# Substitutions in a minibinder against sulfur relay protein TusC/DsrF

The target is the sulfur relay protein TusC/DsrF from Halotalea alkalilenta.

Target sequence: MPDTPVSLLIVVRHAPHGTSWLREALDLALVGATFGCEVALHFCDEGVMALVEGQGAGALGQKGTAPTLDVLALYDIERLYVDEASLSERGLDTEALAHEVEFAELAELVREYDRVFTF

Starting binder sequence: GVEEFYEKFMEKFGSSSIEELIEFFRENLPELLEENGLSPYSERQIAFAKKVFEEVDSKEAVVTFVRAFYIVLDILLNQ

The predicted pose of the binder on its target:
């Protein structure tokens, strides 16, 4: 058995509003981290909107298990990646984002993780 | 095992209150983890579960959380 933690990549492709997809992605990320997995997130397509101020799951002050992106760091999830083309197509750059992220190509990133989940 | 736990939980979903579903999860999760060789006594895991159950306000939120647990446990147990 490997001595390293299991690594998880959570891909967020859907917009944060009108569905539960972002909440599901964040629940998985946080549970994974709580159980000792190495967790990273990648935002692409409409999912990049989760990175814009006021667009995240918790922007409206809703209570429950729908965590905001702000809580990821509390659980040692600091690897946040974004697809540059997805931002460019929407007229956004990293200064428009409420969170610190790193550009990464999803195809390259997928090879670095044991399991990949798409939301 | 984990699959059986999840199936039993989902059978209760339609007929149970939020409180009943949370209690089912709370009563069964520690033993499920221990029976599968996972550490049920991690302070981080216990604190996280307690916080989630204090803040959950819909049955759908409970299901989403339980599904995340199922996915992660399945990954860890079936490496």
């Amino acid at each position: 058995m490997p001595d390293t933690p299991v690594s998880l990549l959570i891909v967020v492709r859907h917009a944060p509003h009108g569905t539960s997809w972002l909440r599901e992605a964040l629940d998985l990320a946080l549970v994974g981290a709580t159980f000792g997995c190495e967790v990273a997130l990648h935002f692409c397509d409409e999912g990049v909107m989760a990175l814009v101020e006021g667009q995240g799951a918790g922007a409206l002050g809703q209570k429950g298990t729908a965590p905001t992106l702000d809580v990821l760091a509390l659980y040692d999830i600091e690897r946040l990646y974004v697809d540059e083309a997805s931002l460019s197509e929407r007229g956004l750059d990293t200064e428009a984002l409420a969170h610190e992220v790193e550009f990464a190509e999803l195809a390259e990133l997928v090879r670095e993780y044991d399991r990949v989940f798409t939301f | 095992g984990v699959e059986e736990f999840y199936e039993k939980f989902m059978e209760k979903f339609g007929s149970s209150s939020i409180e009943e579903l949370i209690e089912f999860f709370r009563e069964n999760l520690p033993e499920l983890l221990e029976e599968n060789g996972l550490s049920p006594y991690s302070e981080r895991q216990i604190a996280f579960a307690k916080k989630v159950f204090e803040e959950v306000d819909s049955k759908e939120a409970v299901v989403t959380f339980v599904r995340a647990f199922y996915i992660v446990l399945d990954i860890l147990l079936n490496q």

All structures and binding effects described here were computed, and none was measured.

## V72->I

The first variant, V72->I in the binder's fourth helix, ranked about level with the starting design. The valine had rested against V31, G32 and F35 on a target helix. Isoleucine kept these partners and also reached the target's L28. Both side chains are branched and nonpolar, so the site apparently accepted an extra carbon without rewarding it. V72 was retained.

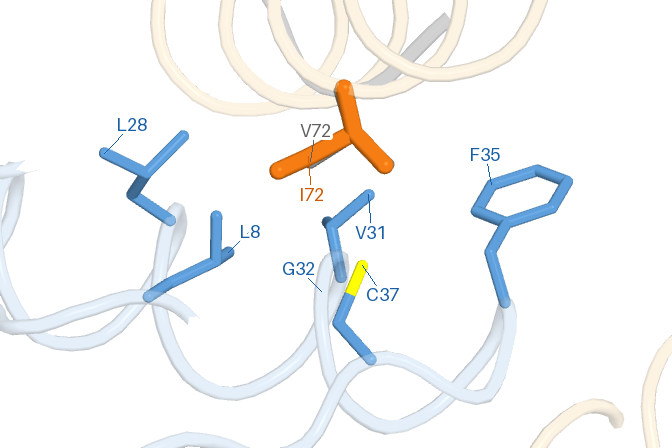
V72->I near target L28, V31, G32 and F35, with the old side chain in gray, the new one in orange and target residues in blue. Throughout, dashed lines are the polar contacts of just the one model drawn; the text follows the consensus of the predictions, so the two can differ.

## A61->P

With A61->P, also in the fourth helix, the design underperformed the start by a wide margin in silico. The alanine had only grazed the target's R23 and T65, yet the proline variant could not be placed on the target with confidence. Proline lacks the amide hydrogen used in helical hydrogen bonding and restricts the backbone, so it may have disturbed a helix that supplied much of the interface. Alanine stayed.

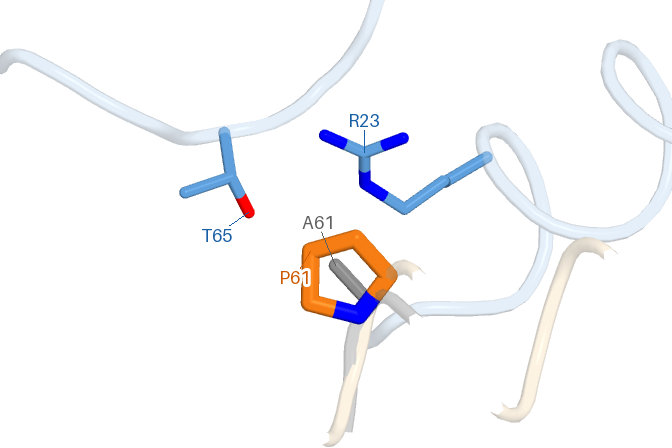
The site of A61->P, with target R23 and T65.

## Q45->M

Q45->M, in the binder's third helix, improved the modelled interface greatly. Glutamine had lain against the target's T34 and F35, and methionine did the same. Nearby, the binder's R44 gained contact with T34 and a hydrogen bond to its backbone, while the binder's F69 lost touch with target V31.

Methionine is about as long and flexible as glutamine but has no polar amide to bury. It probably suited the aromatic ring and threonine methyl group better, and the new R44 interaction may have contributed. This variant became the best design so far, and M45 was carried forward.

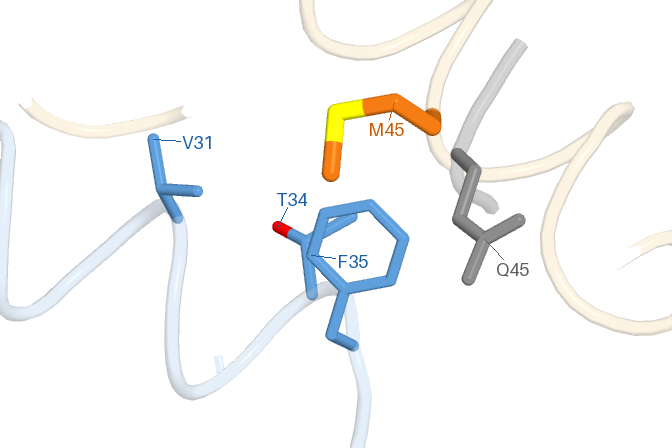
Q45->M beside target V31, T34 and F35.

## L76->Y

Near the end of the fourth helix, L76->Y ranked far worse than the best design so far. Leucine had touched the target's V6 and F35. Tyrosine kept both, extended to P2 and C37, and formed a hydrogen bond to the F35 backbone.

These added contacts do not explain the result. The rigid ring or its hydroxyl may have been costly to accommodate, a reminder that touching more of the target need not raise predicted affinity. Leucine was kept.

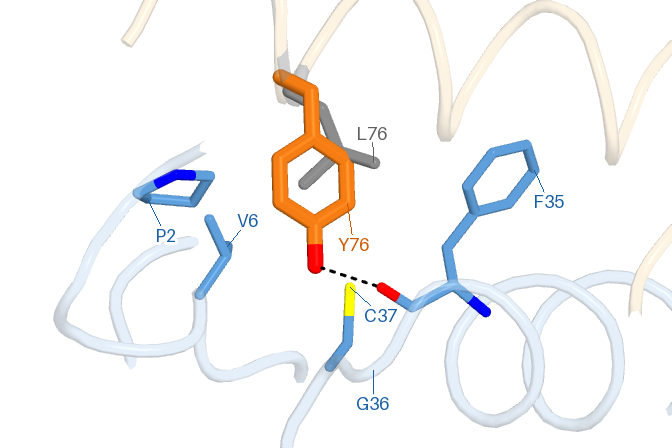
L76->Y among target P2, V6, F35 and C37.

## F65->A

The modelled interface deteriorated sharply with F65->A, in the fourth helix. The phenylalanine ring had covered the target's V31, whereas alanine merely brushed D27. Removing the ring probably left a gap over a nonpolar part of the target helix. The substitution was dropped.

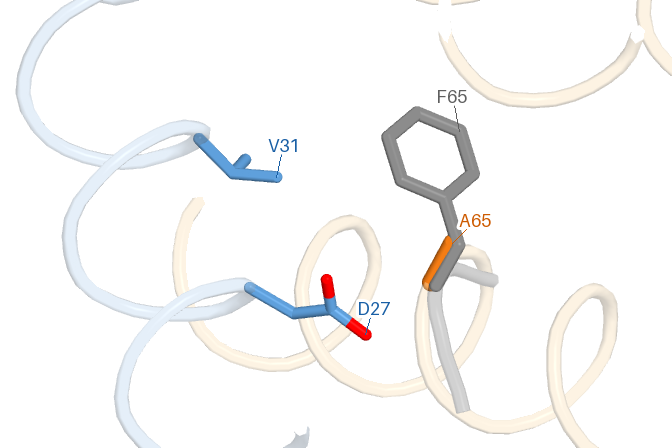
F65->A next to target D27 and V31.

## I75->V

I75->V, late in the fourth helix, made no appreciable difference to the ranking. Isoleucine had leaned on R115 and F117 in a target strand, and valine still reached both. A smaller branched hydrocarbon seemed sufficient to meet the aromatic ring and the arginine side chain. With nothing gained, I75 remained.

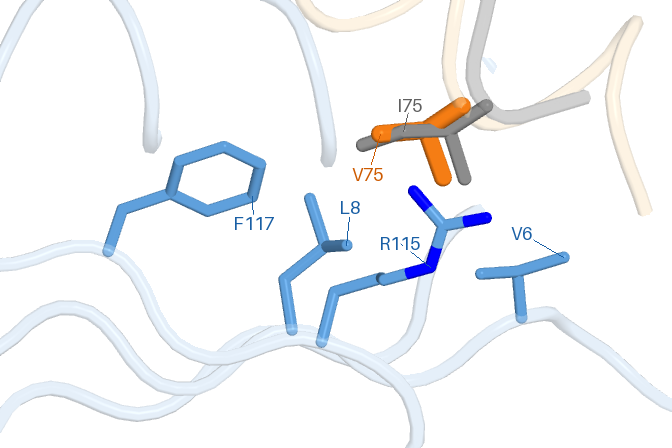
I75->V facing target V6, L8, R115 and F117.

## A68->H

A68->H, in the middle of the fourth helix, strongly underperformed the best design so far in silico. Alanine had nestled against the target's D27, L28 and V31. Histidine touched E24 and L28 instead, and the binder's R67 gained a salt bridge with target E24.

An alanine with such close neighbours often marks a place where two helices approach tightly. The ring probably did not fit that space, and the new charge pair did not compensate. A68 was retained.

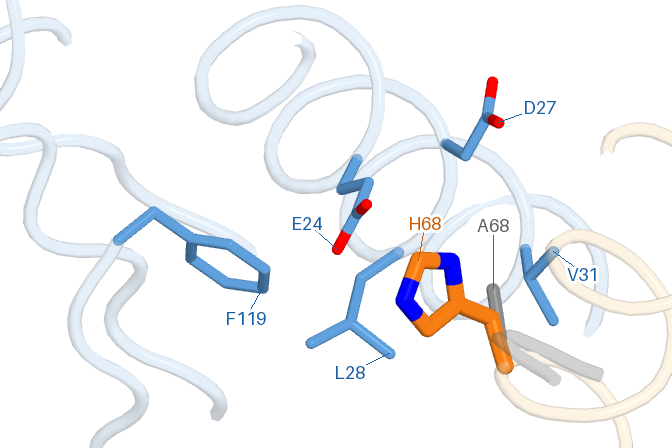
A68->H with target E24, D27, L28 and V31.

## A68->L

A nonpolar replacement at the same position, A68->L, also ranked far worse. Leucine kept alanine's contacts with the target's D27 and L28 but lost V31, and the binder's I71 came away from target L28. Since leucine has no polar group, bulk was the likelier problem, perhaps easing the helices apart. Alanine again stayed.

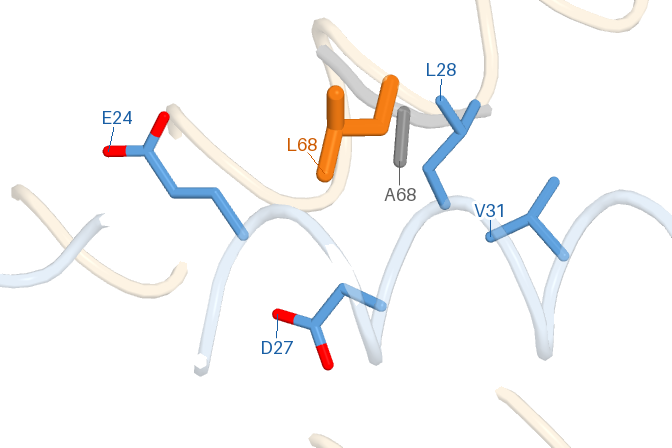
A68->L against target D27, L28 and V31.

## F65->N

F65->N brought a large deterioration in the modelled interface. The fourth-helix residue no longer touched the target's V31, although its backbone formed a hydrogen bond to target D27 and the binder's F69 regained contact with V31. Neither gain made up the difference. A short polar amide was probably a poor substitute for a broad nonpolar ring, and F65 was kept.

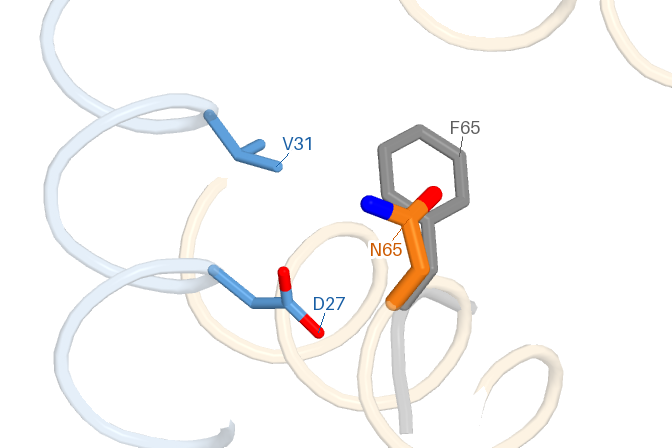
F65->N in the vicinity of target D27 and V31.

## Y41->Q

In the third helix, Y41->Q ranked worse than the best design so far. Tyrosine had both lain against the target's F35 and made a hydrogen bond to its backbone. Glutamine still touched F35 but lacked the bond. Although its amide can donate hydrogen bonds, it may not have had the reach or rigidity to place one there. The substitution was not adopted.

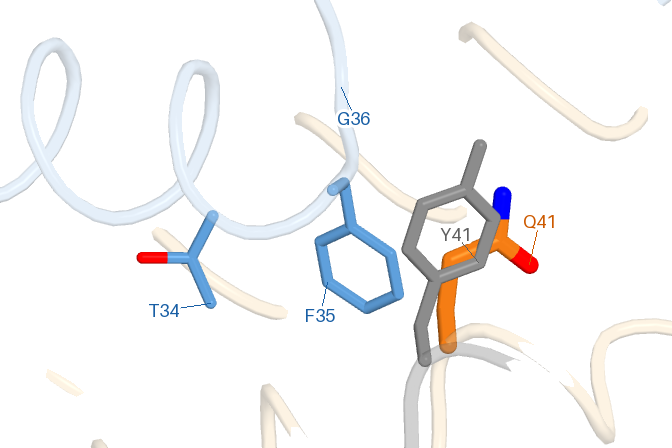
Y41->Q alongside target T34, F35 and G36.

## Y41->L

Y41->L likewise underperformed in silico. Leucine preserved the contact with target F35, but its side chain could not supply tyrosine's hydrogen bond. A polar and a nonpolar replacement had now both fallen short, which suggested that the position benefited from a ring and a well-placed hydroxyl together. Y41 stayed.

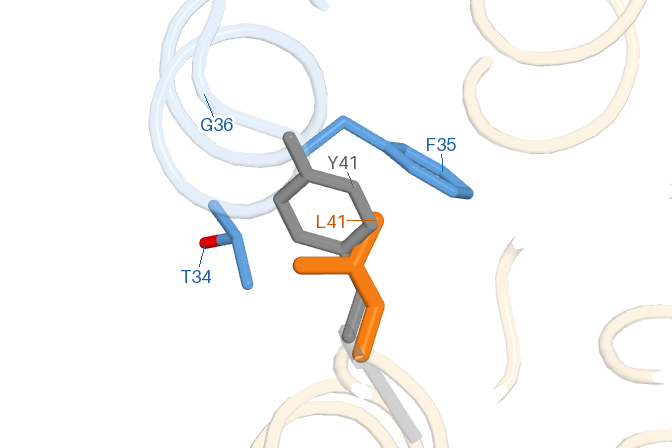
Y41->L close to target T34, F35 and G36.

## V72->K

The V72->K variant ranked far below the best design so far. Valine had sat on the target's V31, G32 and F35, but with lysine no reliable binding arrangement was predicted. This patch offers no acidic side chain to pair with a buried positive charge, which plausibly explains why the fourth helix tolerated isoleucine here but not lysine. Valine was retained.

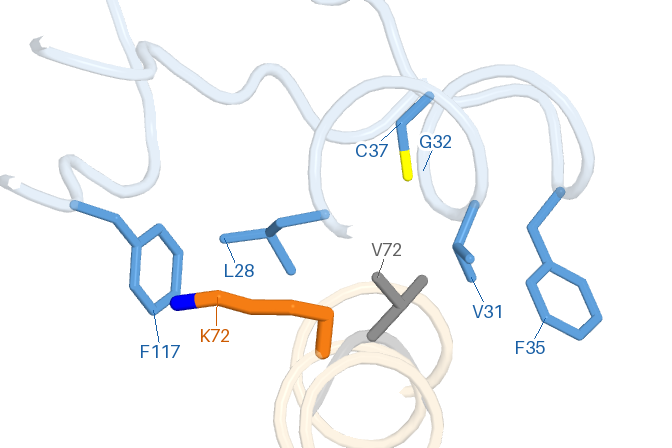
V72->K laid onto the earlier design's pose, with target L28, V31, G32 and F35.

## F65->L

With F65->L the modelled interface deteriorated, though less than with alanine or asparagine. The leucine's backbone made a hydrogen bond to the target's D27, but phenylalanine's contact with target V31 was gone. Leucine may have preserved some useful nonpolar bulk while lacking the ring's reach. It was not carried forward.

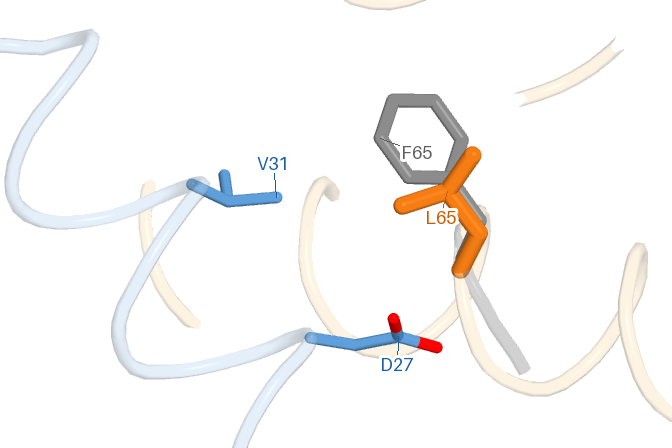
F65->L near target D27 and V31.

## T64->N

T64->N, in the fourth helix, performed much like the best design so far in silico. Threonine had touched the target's R23, E24 and D27, whereas asparagine touched only E24. Either small polar residue seemed compatible with this charged stretch, and the lost contacts apparently mattered little. T64 was left in place.

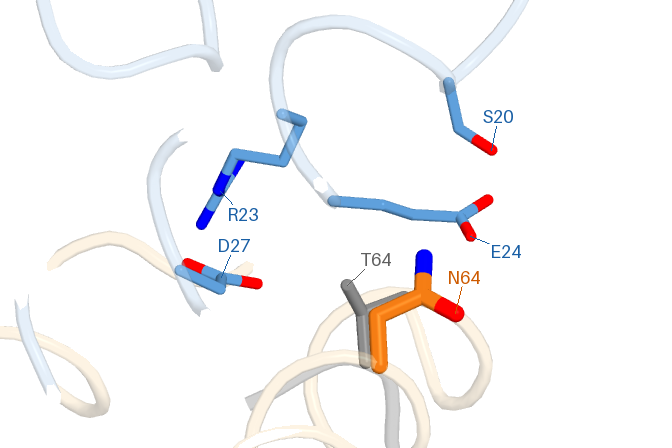
T64->N opposite target R23, E24 and D27.

## A68->R

A68->R ranked much worse than the best design so far. Arginine formed a salt bridge with the target's E24 and touched D27, L28 and F119. However, alanine's contact with target V31 disappeared, as did the contact between binder I71 and target L28.

Histidine, leucine and arginine differ widely in chemistry, yet all lost V31 and fared badly. Their shared excess of size was the most likely cause, even when a complementary charge was on offer. A68 was kept.

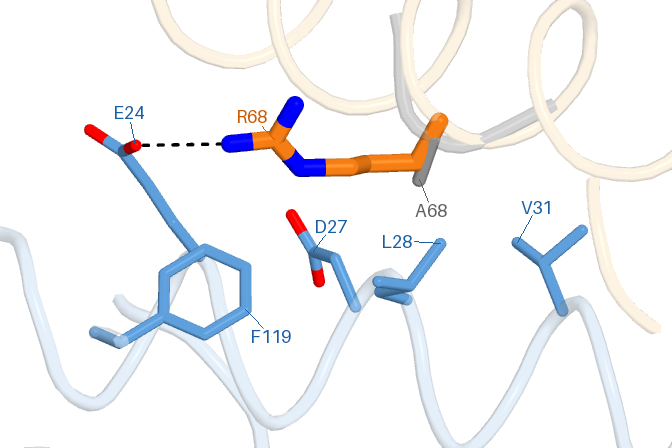
A68->R amid target E24, D27, L28, V31 and F119.

## R44->H

In silico, the third-helix substitution R44->H underperformed the best design so far. Arginine had rested on the target's T34 and hydrogen-bonded to its backbone. Histidine made only glancing contact with T34, while the binder's A61 settled against target R23. The shorter, stiffer side chain probably could not reach as arginine had. R44 remained.

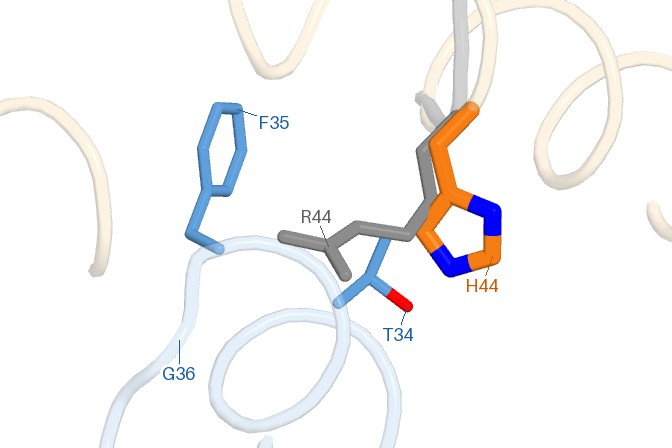
R44->H by target T34, F35 and G36.

## F65->V

F65->V ranked worse, by a plain rather than a large margin. Valine lost the ring's contact with target V31 and only skimmed D27, while the binder's F69 again picked up V31. Every replacement at position 65 had given up this contact. The milder losses with valine and leucine suggested that branched nonpolar side chains filled part of phenylalanine's role. F65 was retained.

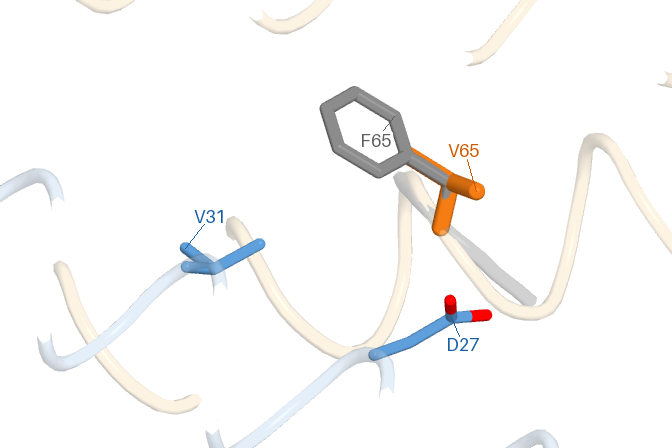
F65->V across from target D27 and V31.

## F48->L

F48->L, in the third helix, outperformed the best design so far in silico. Phenylalanine had touched the target's L30, V31, T34 and Y75, and leucine kept all but T34. Elsewhere, binder A61 gained contact with target R23, and binder F65 with target D27. The hydrogen bond from binder R44 to the T34 backbone was lost, along with the contact between binder A68 and target V31.

The contacts alone do not settle why this trade was favorable. A smaller, more adaptable hydrophobic side chain may have let the binder seat itself better. The result also showed that those two lost interactions were not indispensable in the model. L48 was carried forward.

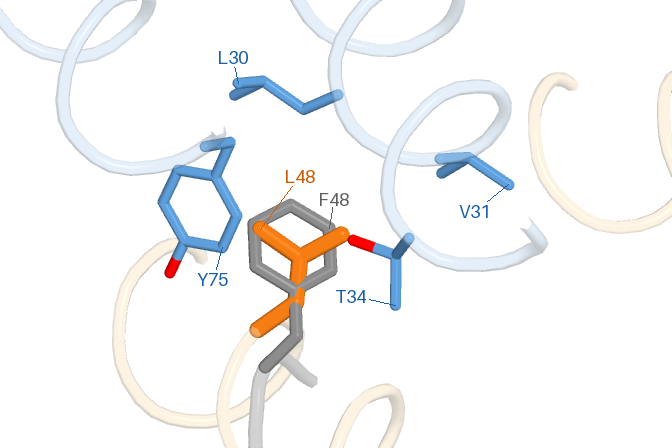
F48->L with target L30, V31, T34 and Y75.

## The final design

The best design overall carried Q45->M/F48->L. It ranked far better than the start, and its interface was predicted with confidence.

Final binder sequence: GVEEFYEKFMEKFGSSSIEELIEFFRENLPELLEENGLSPYSERMIALAKKVFEEVDSKEAVVTFVRAFYIVLDILLNQ

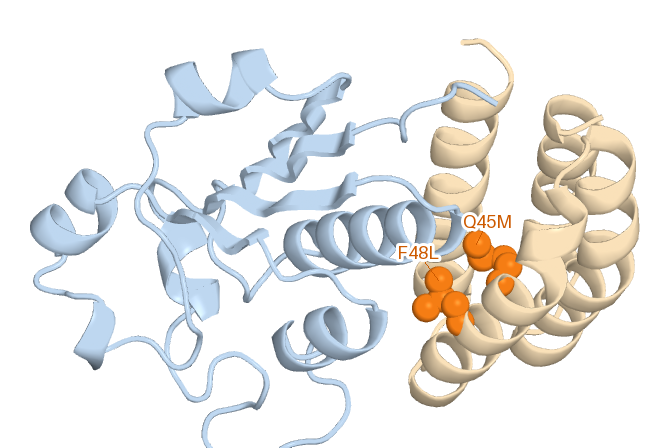
The whole final complex, with the target in pale blue, the binder in pale orange and the side chains changed by Q45->M/F48->L as orange spheres.

## What this target wants from a binder

The predictions favored close nonpolar coverage of the target helix bearing L28, L30, V31 and F35, supplied mainly by the binder's third and fourth helices. On the third, they preferred methionine to glutamine at 45, against target V31, T34 and F35, and leucine to phenylalanine at 48, against target L30, V31 and Y75. Tyrosine at 41 offered both contact with F35 and a hydrogen bond to its backbone. Arginine at 44 ranked above histidine, although its hydrogen bond did not persist in the final design.

On the fourth helix, the predictions favored a large aromatic ring at 65, tiny alanine at 68, valine or isoleucine at 72, and leucine over tyrosine at 76. There was latitude at 64, for threonine or asparagine, and at 75, for isoleucine or valine. Binder L33, F69, I71 and L73 also made nonpolar contacts but were never varied.

The predictions disfavored proline at 61, a smaller side chain at 65, bulk at 68 and lysine at 72. New salt bridges and hydrogen bonds did not rescue side chains that appeared to fit poorly, so matching the size and nonpolar character of each site was the better guide to predicted binding.